The starting design is a 70-residue minibinder that lays two helices against a hemerythrin domain-containing protein from Lysobacter.

Target: MGLFSNWFKGRKYDTAASSAEPITYARLPERNIRYDPGLVDSLKHDHTELVSMYGQLGQDVKDGQFQRIPNALLAFKTRLEAHLLIENVRFYVYLEQAIAGDSDNMALIRDFRREMNTIARGVVEFVRRYQQTRVTPENSLNFIREYDEVGKLLVMRIEREEGNLYPLYAP

Starting design: MLSEKQKKLIEIFNELIELVKENLPDREQRAIVVESLKFLFDIGVTDVFVDDDNYPEEVKKIYKKIEELQ

The two are predicted to dock like this:
């Protein structure tokens, strides 16, 4: 079992949750961005679901269930895109408004946001690569190697957001 | 022909662009969001690298609106 698999198991994910339905984009209509007391909890819930979905990809490959991978990648990509849209618009826009005029903290938040977006780009590019090149028994070791590397990035992003960034979101 | 998912993403991106205009007047704040919007739009709506004449009008309008935020 790889280091990535053990790390996800330490987050106490329910195995039943790994089959969750894809999330729609329907929750983004507000014109004015105001403090939403439920936003951080929703974003953390997204992270739990994304980690569970990502973990299932690796398990399916290890179990030889390659026929499941295309739909699983599409579902993960769709869920990740929805999460990133909400985070970039509702969370970051509000946070940057709230600390406007604090130039030191603004610079730190902008640098953090750029770093997080770079990590997100790497995760999405991995997903896109394996949507375009099907996972087979012949390339499955290459897939698992890249999957482990990208998984470390995904988890690192989540930990930094939940530990360092999300606590800054306040009225 | 755009998929239903792509049509929904276009609707969402129109709303996001208006939210950015209304809430982020500072050009530096917009630059970071614009990078994210371009990236997310590319991977969510179109996966084909083509010249401007090959994009549906709805896609071209979104790219222009995102560029105008800068």
């Amino acid at each position: 079992m790889g280091l990535f698999s053990n790390w996800f198991k330490g987050r106490k994910y329910d195995t039943a949750a790994s089959s969750a339905e894809p999330i729609t984009y329907a929750r983004l209509p507000e014109r004015n961005i105001r403090y939403d007391p439920g936003l951080v909890d929703s974003l953390k819930h997204d992270h739990t679901e994304l980690v569970s979905m990502y973990g299932q990809l690796g398990q399916d490959v290890k179990d030889g269930q390659f026929q499941r991978i295309p739909n699983a990648l599409l579902a993960f990509k769709t869920r990740l895109e929805a999460h990133l849209l909400i985070e970039n618009v509702r969370f970051y826009v509000y946070l940057e408004q709230a600390i406007a005029g604090d130039s030191d903290n603004m610079a730190l938040i902008r640098d953090f946001r750029r770093e997080m977006n770079t990590i997100a780009r790497g995760v999405v590019e991995f997903v896109r690569r394996y949507q375009q090149t099907r996972v087979t028994p012949e390339n499955s070791l290459n897939f698992i190697r890249e999957y482990d590397e990208v998984g470390k990035l995904l988890v690192m992003r989540i930990e930094r957001e939940e530990g360092n960034l999300y606590p800054l979101y306040a009225p | 022909m755009l998929s239903e998912k792509q049509k929904k993403l276009i609707e969402i991106f129109n709303e996001l662009i208006e939210l950015v205009k209304e809430n982020l007047p500072d050009r530096e704040q917009r630059a970071i969001v614009v990078e994210s919007l371009k990236f997310l739009f590319d991977i969510g709506v179109t996966d084909v690298f083509v010249d401007d004449d090959n994009y549906p009008e709805e896609v071209k309008k979104i790219y222009k609106k995102i560029e105008e935020l800068q």

The binder's first helix reaches target Tyr25, Arg31, Leu85 and Val89. Its second crosses target Leu84 and Asn88 and runs alongside several arginines. All structures here are predicted, and the binding outcomes are computed from them rather than measured. Edits are made to the parent sequence, the best design so far.

## Round 1

Binder Phe13 rests on target Leu85, and binder Leu40 on Leu84 and Leu85. Does binding survive F13L+L40W intact?

No, it is predicted to weaken. No reliable pose emerges, and either edit could have spoiled the hydrophobic fit.

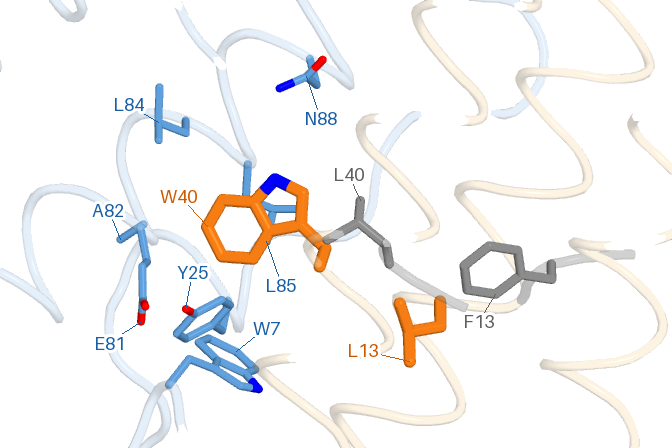
F13L+L40W near target Leu84 and Leu85, with old side chains gray, new ones orange and target residues blue. Dashes in these pictures mark polar contacts in a single prediction; some don't hold up in repeat predictions, and the text doesn't count them.

## Round 2

Binder Asn23 touches target Ile33 and Gln97, while binder Leu24 meets Val93. Would N23S+L24W change binding?

Yes, the model expects weaker binding. The pose is uncertain, though serine may be too short or tryptophan too bulky.

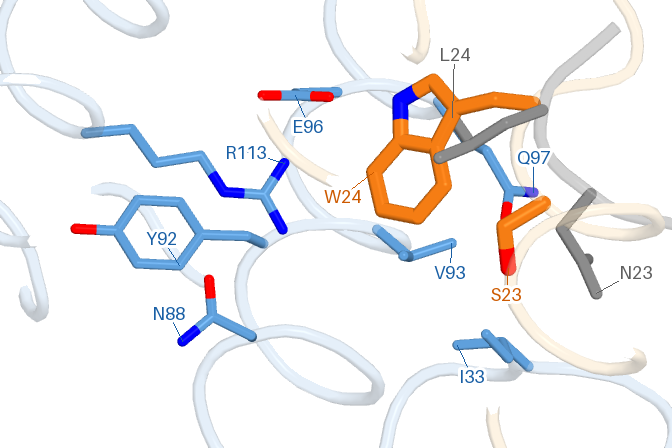
N23S+L24W overlaid on the earlier pose, near target Ile33, Val93 and Gln97.

## Round 3

Binder Glu15 grazes target Leu28, and binder Asp47 forms a salt bridge with Arg128. How does E15N+D47R compare with the parent sequence?

Predicted binding is weaker, with no dependable pose. Reversing a charge beside an arginine is a plausible cause, but is not tested alone.

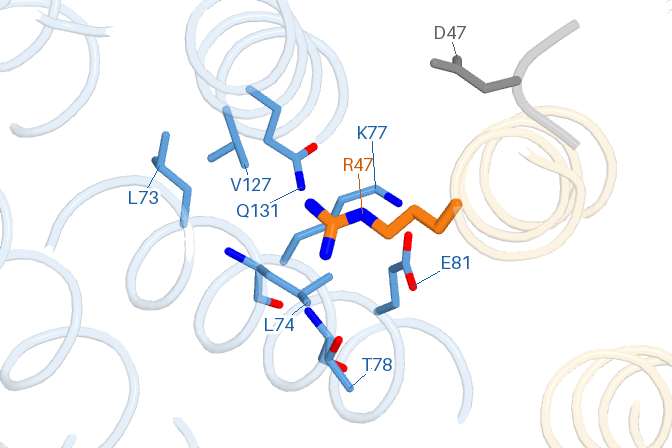
D47R overlaid on the earlier pose, near target Lys77 and Glu81.

## Round 4

Binder Phe13 lies against target Leu85. Does binding withstand F13L alone?

No, it weakens in the prediction. The pose is unresolved, but the aromatic ring probably fills space that leucine cannot. This edit could account for round 1 without L40W.

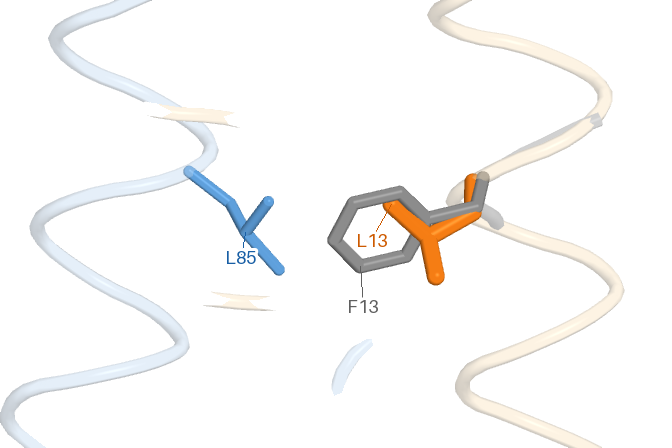
F13L overlaid on the earlier pose, beside target Leu85.

## Round 5

Binder Ile32 presses against target Arg110 and Arg113. Would I32A make a difference?

Yes, predicted binding strengthens, and I32A enters the parent sequence. Alanine only brushes target Glu96 and Arg113, but the binder shifts. Its Asn23 gains hydrogen bonds to Gln97 and its Leu24 reaches Glu96, while its Ile12 leaves Tyr25. Removing a branched hydrophobe from this charged patch may let the helices settle better.

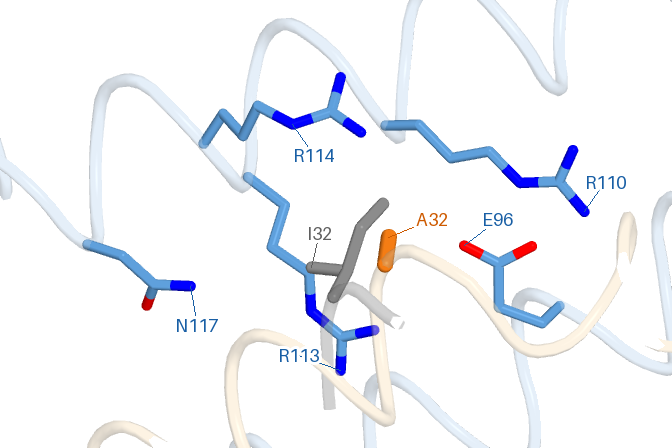
I32A near target Glu96, Arg110 and Arg113.

## Round 6

Binder Phe39 lies on target Ala120 and Arg121. How does F39E fare?

It is predicted to bind far more weakly, with no trustworthy pose. Glutamate could in principle pair with the arginine, so the result suggests that the ring's broad packing surface matters more.

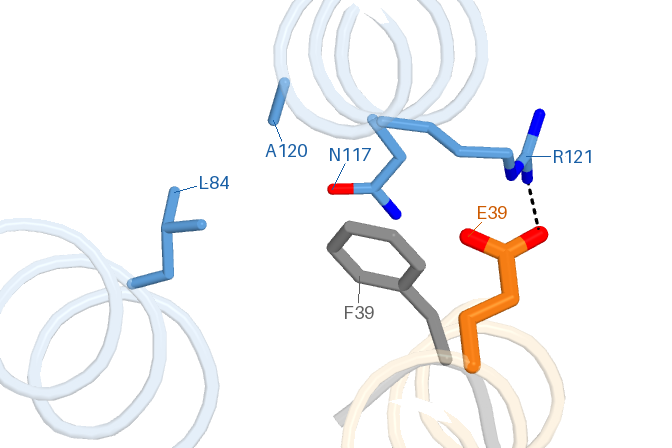
F39E near target Ala120 and Arg121.

## Round 7

Binder Asp47 now bridges to target Lys77, close to the like-charged Glu81. Does binding survive D47H?

No, computed binding falls sharply and the pose becomes uncertain. Histidine cannot supply the negative charge that probably holds the lysine.

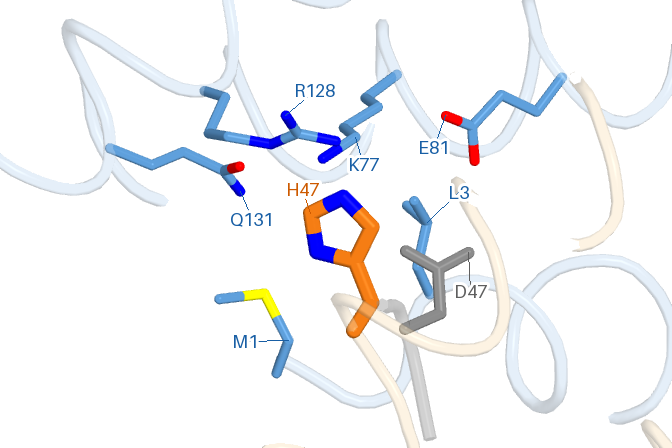
D47H near target Lys77, Glu81 and Arg128.

## Round 8

Binder Asp47 still sits between target Lys77 and Glu81. Would D47L alter binding?

Yes, it is expected to be much weaker, again without a settled pose. Both replacements remove the repulsion from Glu81, so the salt bridge appears to outweigh that cost.

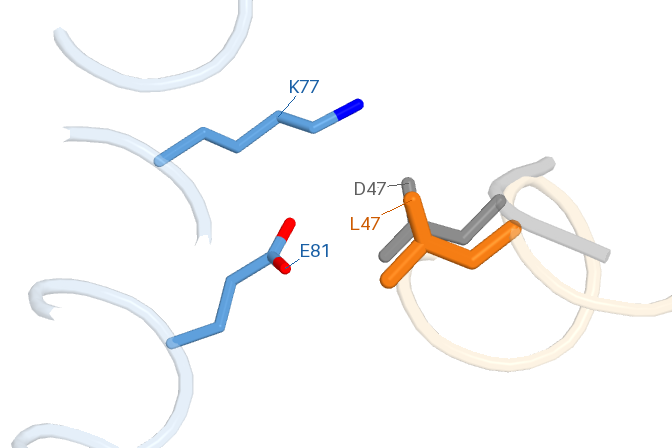
D47L beside target Lys77 and Glu81.

## Round 9

Binder Leu40 contacts target Leu84, Leu85 and Asn88, while binder Asp47 pairs with Lys77. How does L40F+D47N compare?

Modelled binding is far weaker, and no pose is convincing. Asparagine keeps aspartate's shape without its charge, but crowding by phenylalanine could also contribute.

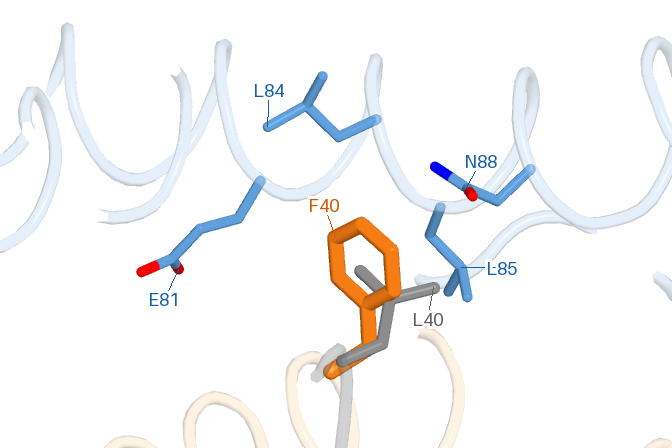
L40F near target Leu84, Leu85 and Asn88.

## Round 10

Binder Val33 touches target Val93 and Arg113, and binder Asp47 holds Lys77. Does binding come through V33Y+D47P intact?

No, it is predicted to weaken. With the pose uncertain, tyrosine's bulk, the lost charge and proline's disruption of the helix all remain possible causes.

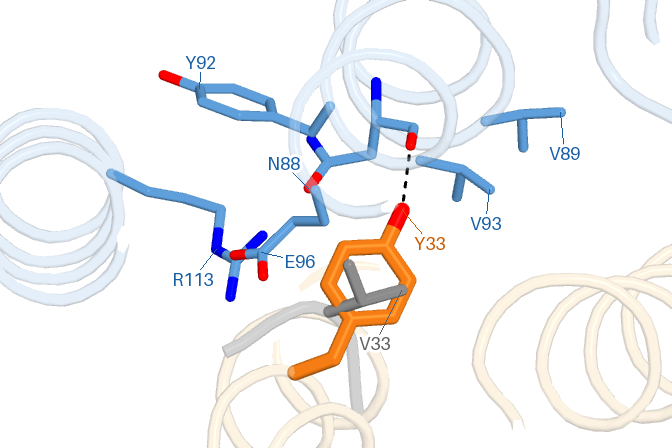
V33Y near target Val93 and Arg113.

## Round 11

Binder Glu35 skims target Arg114, binder Phe39 covers Ala120 and Arg121, and binder Leu40 meets Leu84, Leu85 and Asn88. Would E35K+F39D+L40W change binding?

Yes, the prediction is much weaker binding, with no reliable placement. An acid at position 39 echoes round 6, although the other edits may add to the loss.

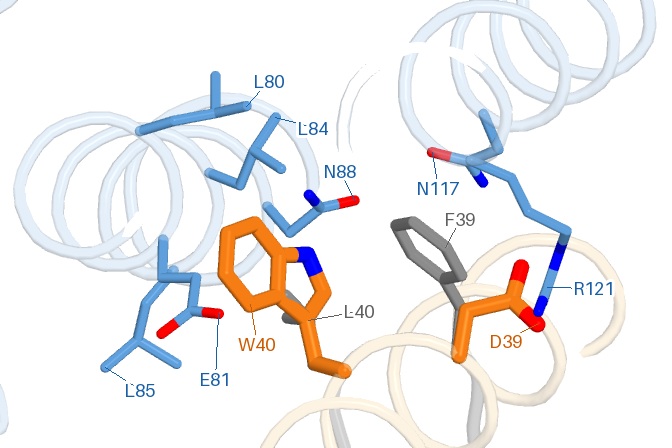
F39D+L40W overlaid on the earlier pose, near target Leu84, Leu85 and Arg121.

## Round 12

Binder Asn23 hydrogen-bonds to target Gln97 and the backbone of Arg31 and Ile33. Binder Leu24 touches Val93, Glu96 and Gln97, and binder Val33 meets Val93 and Arg113. How does N23L+L24Y+V33E fare?

Predicted binding is far weaker, and the pose is unresolved. Leucine cannot make asparagine's side-chain hydrogen bonds, but the packing around target Val93 may suffer too.

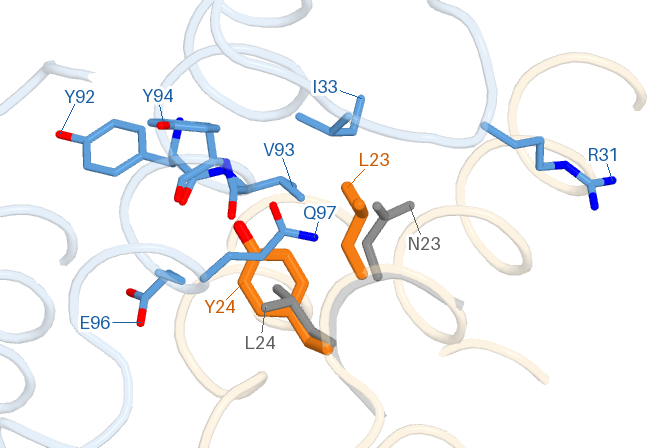
N23L+L24Y overlaid on the earlier pose, near target Arg31, Ile33, Val93 and Gln97.

## Round 13

Binder Glu28 makes a backbone hydrogen bond with target Arg110, and binder Ser36 hydrogen-bonds to Asn88 and Asn117. Does binding survive E28F+S36N?

Yes, it is predicted to be essentially unchanged, and the parent sequence stays as it is. Binder Asn36 keeps serine's partners and adds packing on Asn88 and Arg113. Binder Phe28 finds no lasting contact, and some packing on target Val93 and Glu96 disappears, so gains and losses may cancel.

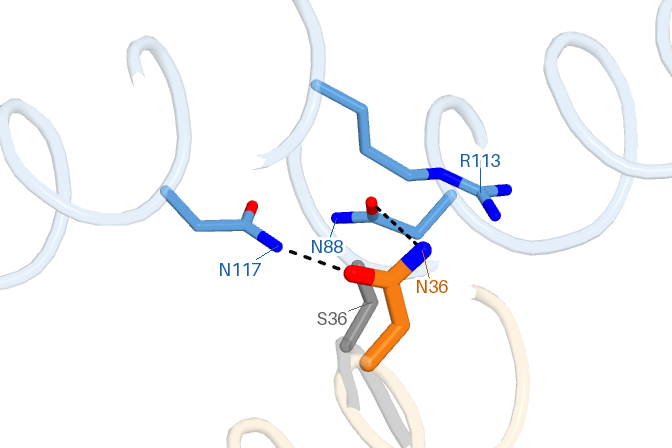
S36N near target Asn88, Arg113 and Asn117.

## Round 14

Binder Glu18 leans on target Arg31. Would E18Q affect binding?

Yes, computed binding weakens. Glutamine makes no stable contact, and the binder shifts, losing its Asn23 contact with target Val93 and its Gln29 hydrogen bond to the Glu96 backbone. The negative charge may help position the helix beside the arginine.

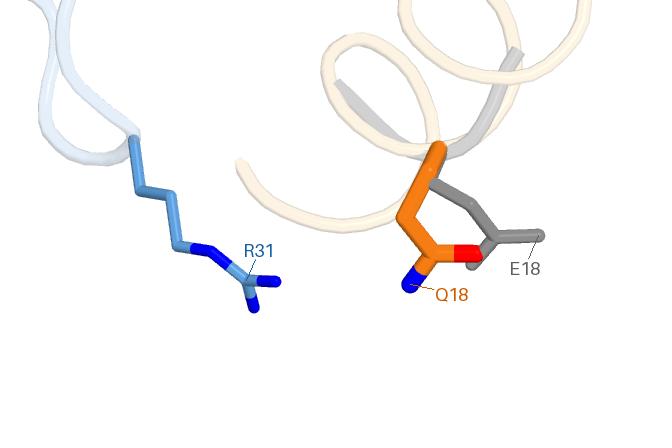
E18Q beside target Arg31.

## Round 15

Binder Lys8 has no consistent partner, binder Glu22 forms a salt bridge with target Arg31, and binder Thr46 grazes Arg128. How does K8E+E22L+T46S compare?

It is predicted to bind more tightly and becomes the parent sequence. Binder Leu22 packs against target Arg31 and Asn32, binder Ser46 hydrogen-bonds to Arg128, and binder Glu8 has no lasting contact. As the pose shifts, binder Phe39 reaches Asn117, while binder Asn23 gains contact with Asn32 but loses its hydrogen bonds to Gln97. The new contacts may outweigh the losses, though no single edit can take the credit.

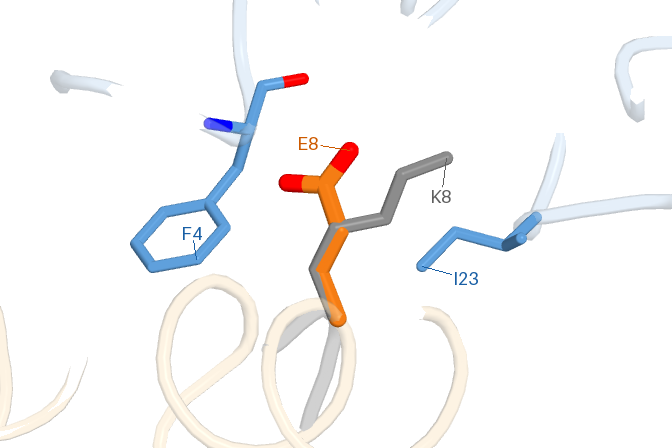
K8E with the old binder overlaid on the new pose, near target Phe4 and Ile23.

## Round 16

Binder Ala32 touches target Arg113 and makes a backbone hydrogen bond to it, while binder Lys38 has no regular partner. Does binding survive A32N+K38T?

Yes, predicted binding improves greatly, and both edits join the parent sequence. Binder Asn32 hydrogen-bonds to target Glu96 and Arg113 and packs against them and Arg110. Binder Asn23 regains a backbone hydrogen bond to Gln97, and binder Thr38 stays without a partner. An amide can both donate and accept hydrogen bonds, which probably suits this mixed-charge patch, although removing a lysine near an arginine-rich surface may also help.

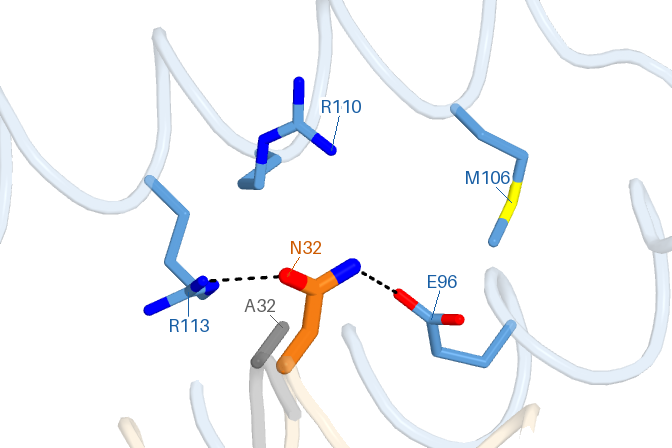
A32N near target Glu96, Arg110 and Arg113.

## Round 17

Binder Leu19 packs against target Arg31, Ile33 and Val89, binder Asn32 links Glu96 and Arg113, and binder Leu40 meets Leu84, Leu85 and Asn88. Would L19Q+N32D+L40H change binding?

Yes, modelled binding is far weaker, with no dependable pose. Hydrophobic contacts turn polar and an acid arrives beside target Glu96, and any of these changes could be responsible.

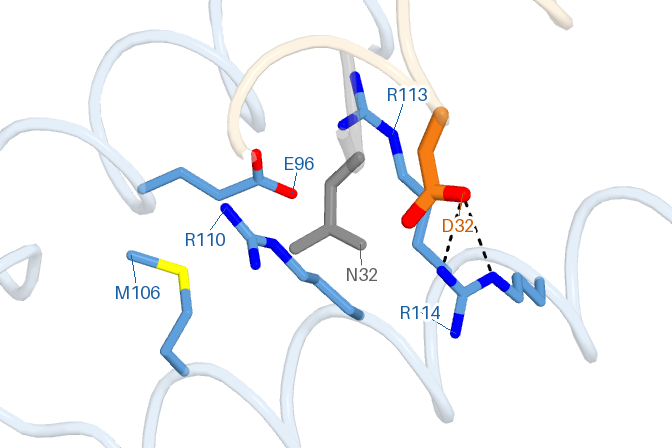
N32D near target Glu96, Arg110 and Arg113.

## What the predictions favor

The best design comes from round 16 and carries K8E+E22L+I32N+K38T+T46S relative to the start. Its interface is confidently modelled, and its predicted binding is far stronger.

Final design: MLSEKQKELIEIFNELIELVKLNLPDREQRANVVESLTFLFDIGVSDVFVDDDNYPEEVKKIYKKIEELQ

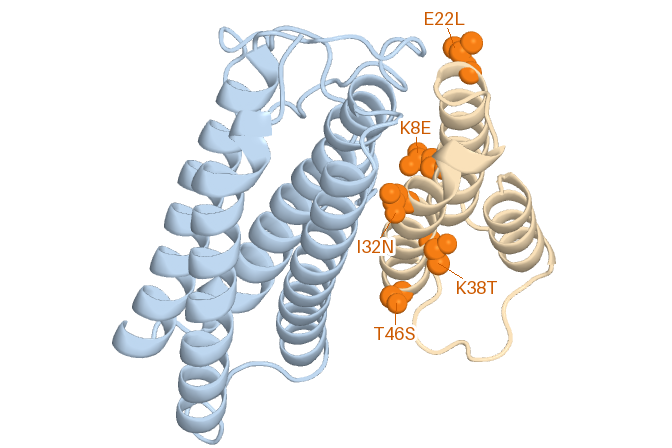
The final complex, with the target pale blue, the binder pale orange and side chains that differ from the start as orange spheres.

The predictions favor a hydrophobic center, with binder Leu19, Leu24, Val33 and Leu40 covering target Ile33, Val89, Val93, Leu84 and Leu85. Bulkier or more polar replacements there fare poorly, although all come alongside other edits. Single edits support keeping phenylalanine at binder positions 13 and 39, the latter against target Arg121.

Around that center, they favor hydrogen-bonding side chains: binder Asn23 for the target backbone at Arg31 and Ile33, binder Asn32 between Glu96 and Arg113, and binder Ser36, or possibly asparagine, at Asn88. Acids suit particular sites, notably binder Asp47 at target Lys77 and binder Glu18 near Arg31.

The changes to avoid are removing those charges, restoring isoleucine at binder position 32, and trading the ring at position 39 for an acid simply because an arginine is nearby.